The target is a SWIM-type domain-containing protein, or possibly one domain of it.

Target sequence: MKLEEHKKKRYYKPKRGRKSPNRLTIWEQKFNKKLKRHHGTFAKKTFHRLMKKSSTLRSTLKRRSKEYEVEFNISLEEVRELLYRVYGKKCCYCDCKLLVSNMVCDHILPLSLGGNSTPDNLQMICGRCNTRKGPLTDRNFRKLLKWLDRQNGELRKYVLRKMSSRDF

Its binding site combines helices and loops, with nonpolar side chains interspersed among polar and charged ones. The binder is a helical miniprotein of 72 residues.

Starting sequence: MSKIKELIDIIDDYVKYVEKRAKKKGIENSKKFKKLLKYAKGFRKAAKNGDDDDEEALYYFFKFLDFKYKVF

Backbone model:
């Protein structure tokens, strides 16, 4: 959405009339409520980062969906909801708290296996778990983690590194 | 130690992934890729037919994980 009517141009001598809240104002109110911080500067900065991350993420999803020849069907609003829903909560695969700096978007059924970029197949997880999950389905990554919880730390580290898809 | 058989589904998912990747690169018929698939097959056989000793299954599992870097 935009806001717009007035003009022009990079510059505009404004006067701010009373308007209905636009979608960004509504999202700012939602994130301020969730952030519950004493410092308005932190809340404003975090909101800006989340909105920018949402736009960038949707663009990346569109490009990658075309590359893998899968369906791309998720609105910017749906991406914003996806990030809002998980901000400050734990990653579904580990105990890491999801923040703007560490959350990434994961296809529950991976792109490499034909997973579509639709809200029902997307989740936010931490960057470490996203790398470790690689091309595995959610179910099989959970099975792997459960098996690895019974192994020594060196074997766990080795297997997680080698199962990553990034280095080959 | 948990049963090595639990890794069969995981290897099967991974084989589907590497088969698609090999086809896109045009190497699905290469000797190296066929050897990679033999390691996965060896793992499945060892995991299904092994007794309490997982050594043979783990050998093939680690070979598969390492050898893919030589294929791609």
């Amino acid at each position: 959405m935009k806001l717009e009517e007035h003009k022009k141009k990079r510059y505009y001598k404004p006067k701010r009339g009373r308007k209905s809240p636009n979608r960004l104002t509504i999202w700012e109110q939602k994130f301020n409520k969730k952030l519950k911080r004493h410092h308005g500067t932190f809340a404003k900065k975090t909101f800006h980062r989340l909105m920018k991350k949402s736009s960038t993420l949707r663009s990346t999803l569109k490009r990658r969906s075309k590359e893998y020849e899968v369906e791309f069907n998720i609105s910017l609003e749906e991406v914003r909801e996806l990030l809002y829903r998980v901000y400050g909560k734990k990653c579904c695969y580990c105990d890491c708290k999801l923040l703007v700096s560490n959350m990434v978007c994961d296809h529950i059924l991976p792109l490499s296996l034909g997973g579509n970029s639709t809200p029902d197949n997307l989740q936010m997880i931490c960057g470490r778990c996203n790398t470790r999950k690689g091309p595995l389905t959610d179910r099989n990554f959970r099975k792997l983690l459960k098996w690895l919880d019974r192994q020594n730390g060196e074997l766990r580290k080795y297997v997680l590194r080698k199962m990553s898809s990034r280095d080959f | 130690m948990s049963k090595i058989k639990e890794l069969i589904d995981i290897i099967d998912d991974y084989v589907k992934y590497v088969e698609k990747r090999a086809k896109k690169k045009g190497i699905e018929n290469s000797k190296k890729f066929k050897k990679l698939l033999k390691y996965a097959k060896g793992f499945r056989k060892a995991a299904k037919n092994g007794d309490d000793d997982d050594e043979e299954a783990l050998y093939y599992f680690f070979k598969f994980l390492d050898f893919k870097y030589k294929v791609f």

All structures and outcomes are computed rather than measured, reflecting how a model judges each predicted interface. Each candidate is made from and compared with the reference, the best design so far. Residues belong to the binder unless marked as the target's.

## Candidate 1

Problem: Leu7 rests on target Trp147, Val18 on target Phe168, and Tyr69 on target Lys162, Asp167 and Phe168. Lys24 has no steady partner. How does L7A/V18D/K24L/Y69R fare?

Solution: The calculation disfavors it and finds no reliable binding pose. Shrinking or charging three packing residues probably costs nonpolar contact.

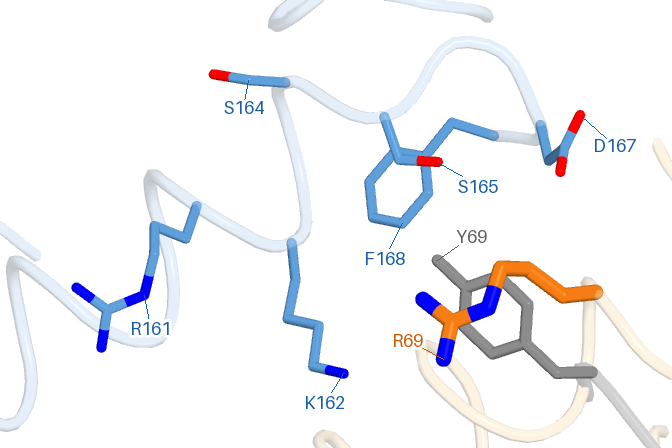
Y69R near target Lys162, Asp167 and Phe168, with the old side chain gray, the new one orange and target residues blue. These views use one predicted model apiece and draw its polar contacts as dashes; the text goes by what most predictions agree on, which may be fewer bonds.

## Candidate 2

Problem: Asp9 and Asp66 form salt bridges with target Lys143 and Lys162, respectively. Arg21 hydrogen-bonds to target Phe168, and Leu65 touches target Lys162 and Met163. What does D9E/R21L/L65I/D66M do?

Solution: The predicted effect is negative, and the binder's placement is uncertain. Leucine and methionine cannot supply the polar interactions they replace, which may contribute.

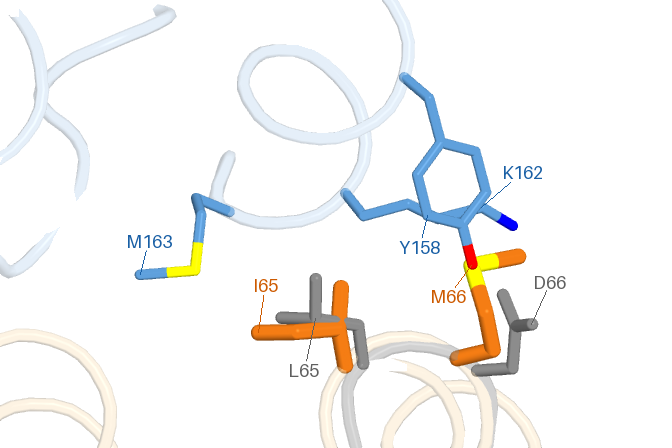
L65I/D66M overlaid on the reference pose, beside target Tyr158, Lys162 and Met163.

## Candidate 3

Problem: Met1 lacks steady contact, Ser2 touches target Arg150, and Val18 meets target Phe168. Tyr14 lies against target Pro135, Met163 and Phe168, hydrogen-bonding to the methionine's backbone. What follows from M1Q/S2V/Y14W/V18Q?

Solution: Favored by the calculation, this becomes the reference. Gln1 reaches target Arg150, while Val2 bonds to that residue's backbone and meets target Lys143, Lys146 and Trp147. Trp14 covers target Leu136, Leu144, Met163 and Phe168, the last of which Gln18 only grazes. Broader nonpolar burial plausibly outweighs the lost tyrosine hydrogen bond.

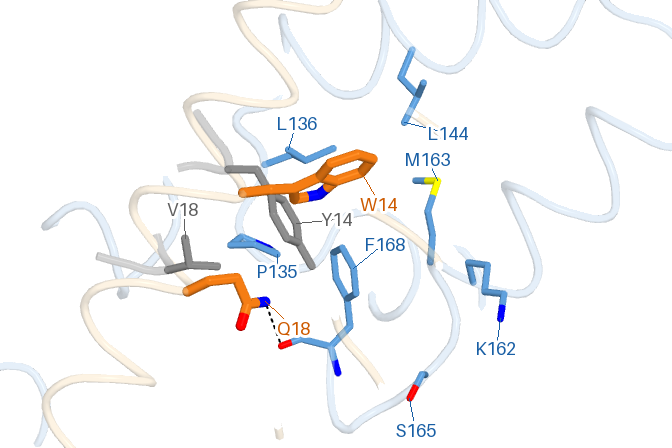
Y14W/V18Q with target Leu136, Leu144, Met163 and Phe168.

## Candidate 4

Problem: In helix 1, Ile10 sits against target Leu136, Asn140 and Leu144, and Arg21 bonds to the backbone of target Asp167 and Phe168. How does I10V/R21K compare?

Solution: The predicted effect is positive, and both substitutions carry forward. Val10 keeps the same partners, and Lys21 forms a salt bridge with target Asp167. Asp13 gains a hydrogen bond to target Thr137 and packing against target Asn140, perhaps because the smaller valine lets the helix settle.

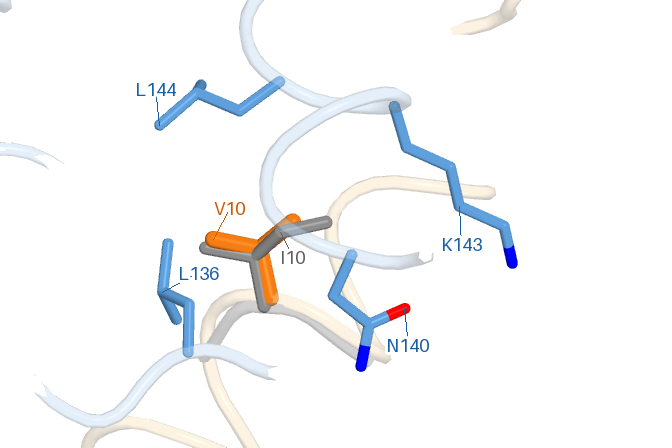
I10V among target Leu136, Asn140, Lys143 and Leu144.

## Candidate 5

Problem: Val2 contacts target Trp147, Val10 target Leu136 and Leu144, Tyr17 target Ser112 and Pro135, and Leu65 target Val159. What is expected of V2L/V10H/Y17Q/L65I?

Solution: It is strongly disfavored by the calculation, with no dependable pose. A bulky, polar histidine between the target leucines is one possible cause.

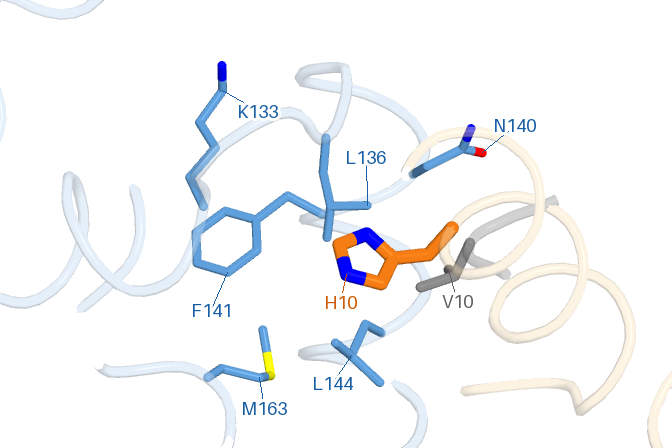
V10H overlaid on the reference pose, near target Leu136, Asn140 and Leu144.

## Candidate 6

Problem: Lys21 and Lys68 bond to target Asp167, Leu65 meets target Val159, Lys162 and Phe168, and Tyr69 touches target Lys162 and Ser165. What happens with K21H/L65E/K68Y/Y69D?

Solution: The predicted effect is strongly negative, leaving no trustworthy pose. Acids might seem to suit target Lys162, but Glu65 would probably bury a charge against nonpolar surface.

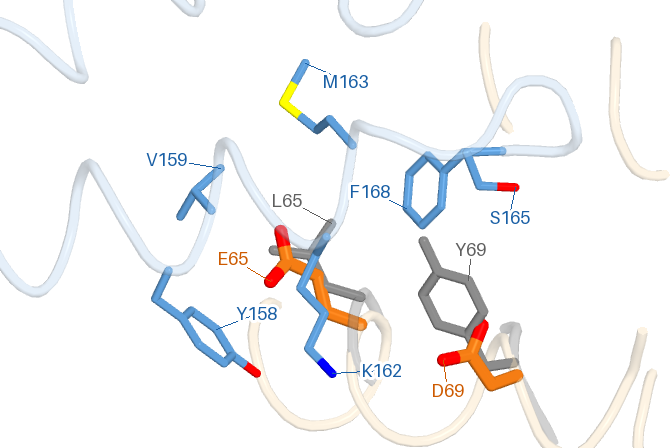
L65E/Y69D overlaid on the reference pose, beside target Val159, Lys162 and Phe168.

## Candidate 7

Problem: Asp9 pairs with target Lys143, Lys20 bonds to the backbone of target Ser112, and Lys48 in helix 2 has no steady partner. How does D9G/K20M/K48A fare?

Solution: The calculation favors it, making it the reference. Gly9 loses the salt bridge but keeps a backbone hydrogen bond to target Asn140, and Ala48 remains unengaged. Met20 lies against target Tyr68 and Ser112, while Lys24 now pairs with target Glu67. Extending the interface at this end of helix 1 may explain the gain.

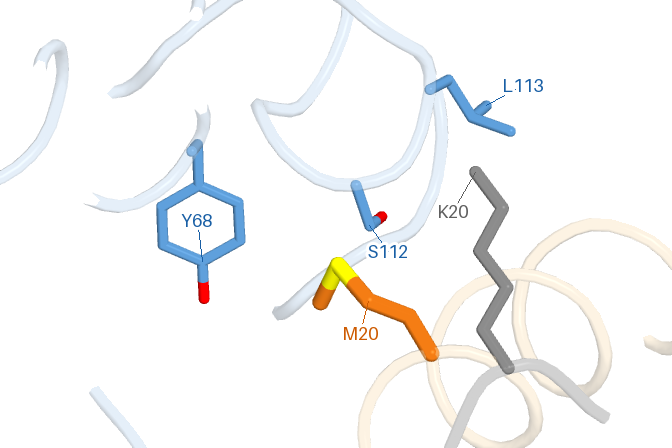
K20M with target Tyr68, Ser112 and Leu113.

## Candidate 8

Problem: Lys16 touches target Leu113, Leu58 target Trp147, and Phe62 target Leu155 and Tyr158. Loop residue Asp54 lacks steady contact. What does K16I/D54S/L58T/F62L do?

Solution: Its predicted effect is positive, so all four substitutions stay. Ile16 and Leu62 keep their predecessors' partners, while Ser54 and Thr58 make no lasting contact. Ile4 now reaches target Trp147, and Phe61 target Leu144. Isoleucine probably suits target Leu113, and smaller helix 3 residues may let neighbors approach.

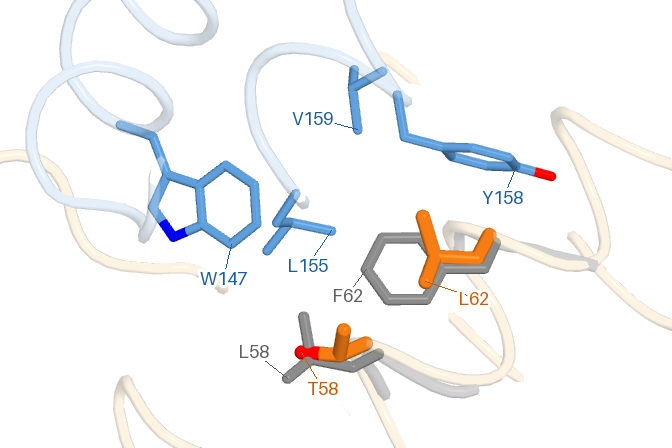
L58T/F62L near target Trp147, Leu155 and Tyr158.

## Candidate 9

Problem: Gly9 and Val10 meet target Asn140, Leu65 touches target Val159 and Lys162, and Tyr69 bonds to target Lys162 and Ser165. How does G9S/V10H/L65W/Y69V compare?

Solution: The calculation strongly disfavors it and cannot place the binder reliably. Histidine and tryptophan may overcrowd the spaces that valine and leucine fill.

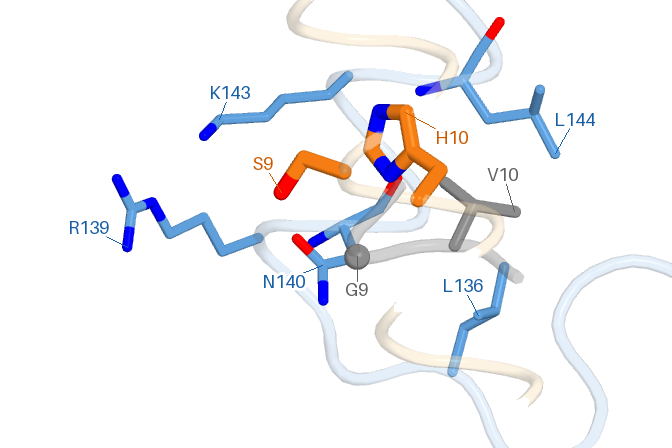
G9S/V10H beside target Leu136, Asn140, Lys143 and Leu144.

## Candidate 10

Problem: Glu6 grazes target Lys143, and Phe61 in helix 3 rests on target Leu144 and Val159. Lys25 and Phe72 lack steady partners. What follows from E6Q/K25A/F61S/F72M?

Solution: A large negative effect is predicted. Ser61 loses both contacts, while the other three positions engage the target as little as before. Removing the aromatic ring from this nonpolar patch is the likeliest cause.

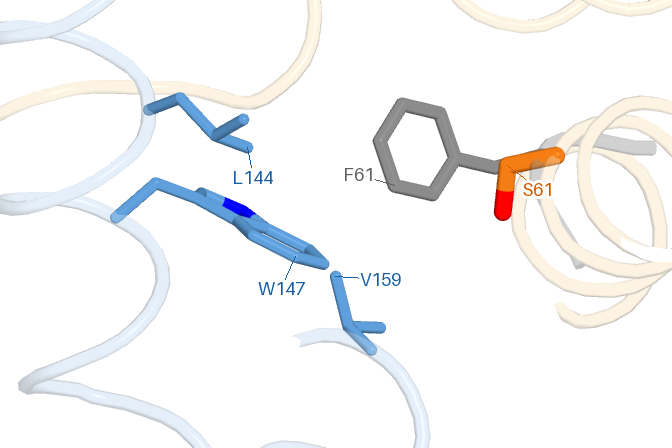
F61S with target Leu144, Trp147 and Val159.

## Candidate 11

Problem: Gly9 bonds to target Asn140, Asp52 brushes target Trp147, and Leu65 contacts target Val159 and Lys162. What happens with G9F/D52E/L65D?

Solution: This candidate is strongly disfavored by the calculation, and its pose is unresolved. Aspartate likely matches target Val159 poorly, though a ring at position 9 could also interfere.

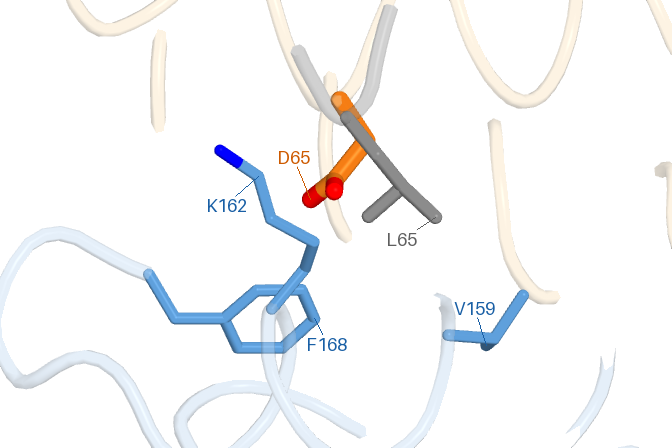
L65D near target Val159, Lys162 and Phe168.

## Candidate 12

Problem: Met20 touches target Tyr68 and Ser112, and Leu65 target Val159 and Lys162. What is expected of M20F/L65Y?

Solution: The predicted effect is about neutral, so the reference stands. Phe20 retains target Tyr68 as a partner, and Tyr65 shifts to target Met163. Lys24 loses its salt bridge, but the rings seem to provide comparable packing.

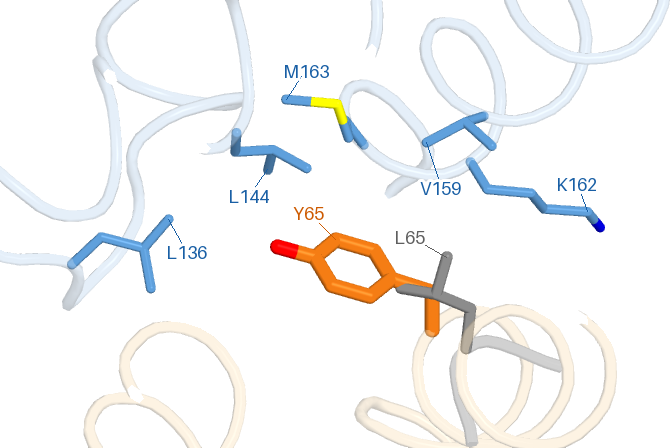
L65Y among target Val159, Lys162 and Met163.

## Candidate 13

Problem: Tyr17 lies against target Ser112 and Pro135, Asp52 grazes target Trp147, and Lys25 and Phe72 lack steady contact. How does Y17V/K25G/D52N/F72I fare?

Solution: The calculation disfavors it. Val17 reaches only target Pro135, Met20 leaves target Tyr68, and Lys24 parts from target Glu67. A shorter side chain at 17, or a flexible glycine at 25, may loosen this end of helix 1.

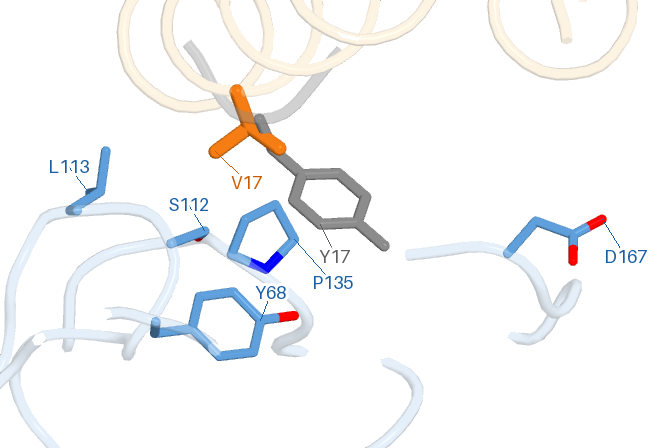
Y17V with target Tyr68, Ser112 and Pro135.

## Candidate 14

Problem: Loop residue Asp51 has no steady partner. In helix 3, Lys68 brushes target Lys162 and Phe168, and Tyr69 bonds to target Lys162 and Ser165. What does D51P/K68V/Y69P do?

Solution: The predicted effect is positive, giving a new reference. Val68 settles on target Phe168, whose backbone now bonds to Lys21. Pro51 remains unengaged, and Pro69 only skims target Asp167. The gains around the phenylalanine may outweigh the lost tyrosine contacts.

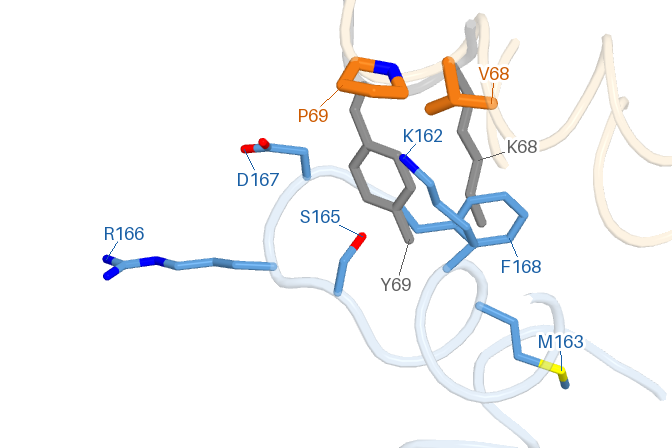
K68V/Y69P beside target Lys162, Ser165, Asp167 and Phe168.

## Candidate 15

Problem: Gly9 bonds to target Asn140, Gln18 grazes target Phe168, and Leu65 contacts target Val159, Lys162 and Phe168. How does G9Q/Q18K/L65S compare?

Solution: It is strongly disfavored by the calculation. Gln9 and Lys18 add hydrogen bonds to target Lys143 and Phe168, respectively, but Ser65 makes only glancing contact and Lys21 loses its bonds to the target backbone. The new bonds apparently cannot offset these losses.

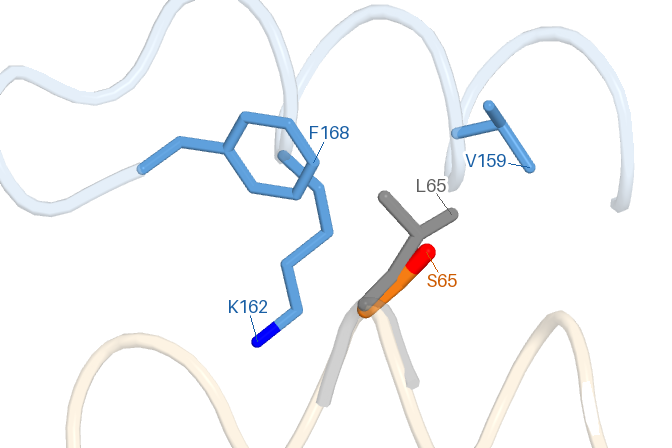
L65S with target Val159, Lys162 and Phe168.

## Candidate 16

Problem: Gly9 meets target Asn140, Val10 target Leu136, Asn140 and Leu144, and Met20 target Tyr68 and Ser112. What follows from G9E/V10I/M20K?

Solution: The predicted effect is strongly negative, despite new salt bridges such as Glu9 with target Lys143. Lys20 no longer reaches target Tyr68. Ile10 keeps its partners, but Asp13 loses its bond to target Thr137 and Phe61 leaves target Leu144. Extra bulk may hold helix 1 away.

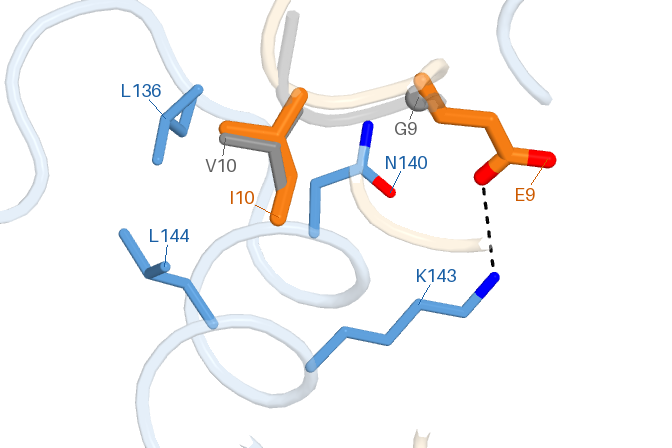
G9E/V10I near target Leu136, Asn140, Lys143 and Leu144.

## Candidate 17

Problem: Val10 rests on target Leu136 and Leu144, Leu65 on target Val159 and Phe168, and Pro69 brushes target Asp167. What happens with V10Q/L65Q/P69K?

Solution: The calculation strongly disfavors it, yielding no reliable pose. Polar amides are probably poor replacements at two largely nonpolar contacts.

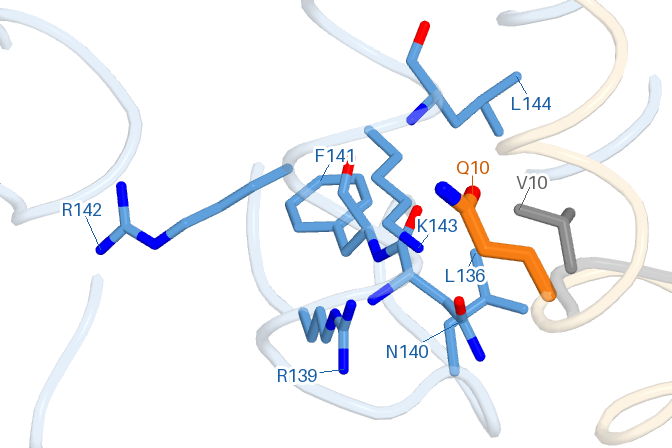
V10Q overlaid on the reference pose, beside target Leu136, Asn140 and Leu144.

## Candidate 18

Problem: Val10 and Trp14 share target Leu136 and Leu144, and Trp14 also covers target Pro135, Met163 and Phe168. What is expected of V10I/W14F?

Solution: The predicted effect is large and negative. Phe14 and Leu7 lose contact with target Leu144. Ile10 keeps its partners, yet Asp13 again loses its bond to target Thr137 and its packing against target Asn140. Together with candidates 4 and 16, this suggests that one extra carbon at position 10 disturbs Asp13, although the smaller ring may also matter.

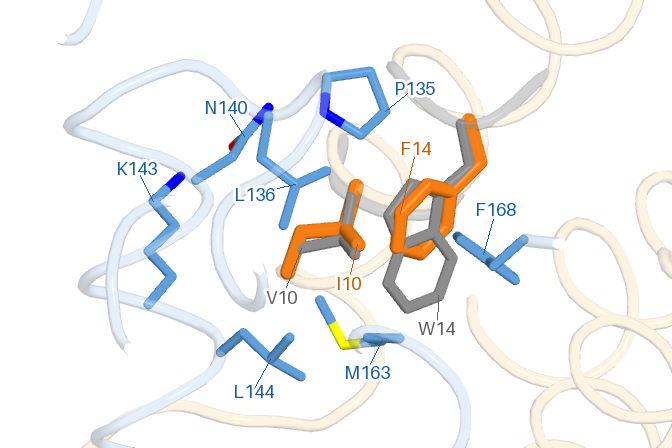
V10I/W14F among target Leu136, Asn140, Leu144 and Met163.

## Candidate 19

Problem: Gln1 touches target Arg150, and Pro69 grazes target Asp167. How does Q1D/P69Y fare?

Solution: The calculation is essentially indifferent, and the reference stays. Asp1 still meets target Arg150, while Tyr69 contacts target Lys162, Ser165, Asp167 and Phe168. The contacts do not explain why nothing is gained.

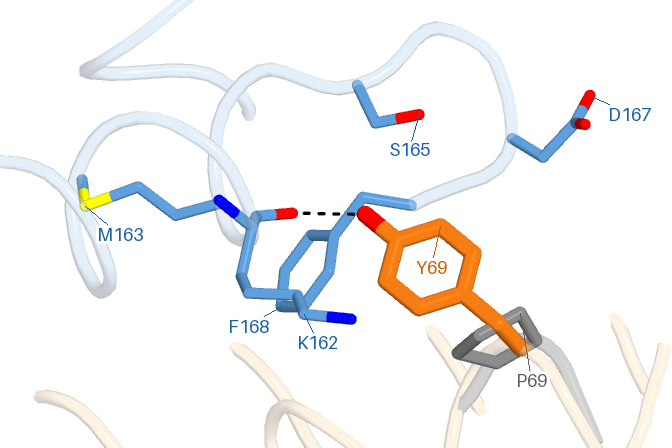
P69Y with target Lys162, Ser165, Asp167 and Phe168.

## The design and its target

Candidate 14 is the overall best, combining its substitutions with those of candidates 3, 4, 7 and 8. The calculation strongly favors it over the start and predicts its interface with confidence.

Final sequence: QVKIKELIGVIDDWVIYQEMKAKKKGIENSKKFKKLLKYAKGFRKAAANGPDDSEEATYYFLKFLDFVPKVF

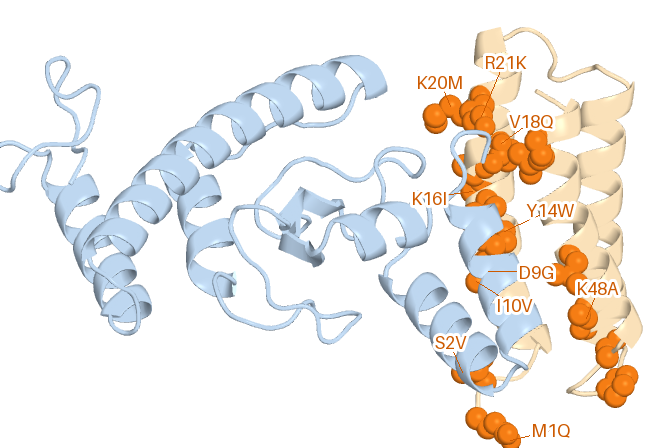
The final complex, with the target pale blue, the binder pale orange and side chains that differ from the start as orange spheres.

Because substitutions always come in groups, individual preferences are inferences. In helix 1, the predictions favor a compact valine at 10 and a broad tryptophan at 14 against target Leu136 and Leu144, leaving Asp13 able to bond to target Thr137 and Asn140. They also favor glycine at 9 and extended packing: Val2 on target Trp147, Ile16 on target Leu113, Tyr17 on target Ser112 and Pro135, and a large nonpolar residue at 20 on target Tyr68. Lys21 and Lys24 add polar links.

In helix 3, the predictions favor nonpolar side chains at 61, 62, 65 and 68, covering the target from Leu144 and Val159 to Phe168. Position 65 suits leucine and appears to tolerate tyrosine, while 69 accepts proline or tyrosine. Favored designs avoid enlarging Val10, shrinking the rings at 14, 17 or 61, placing acids, serine or glutamine at 65, and trading close nonpolar packing for extra salt bridges.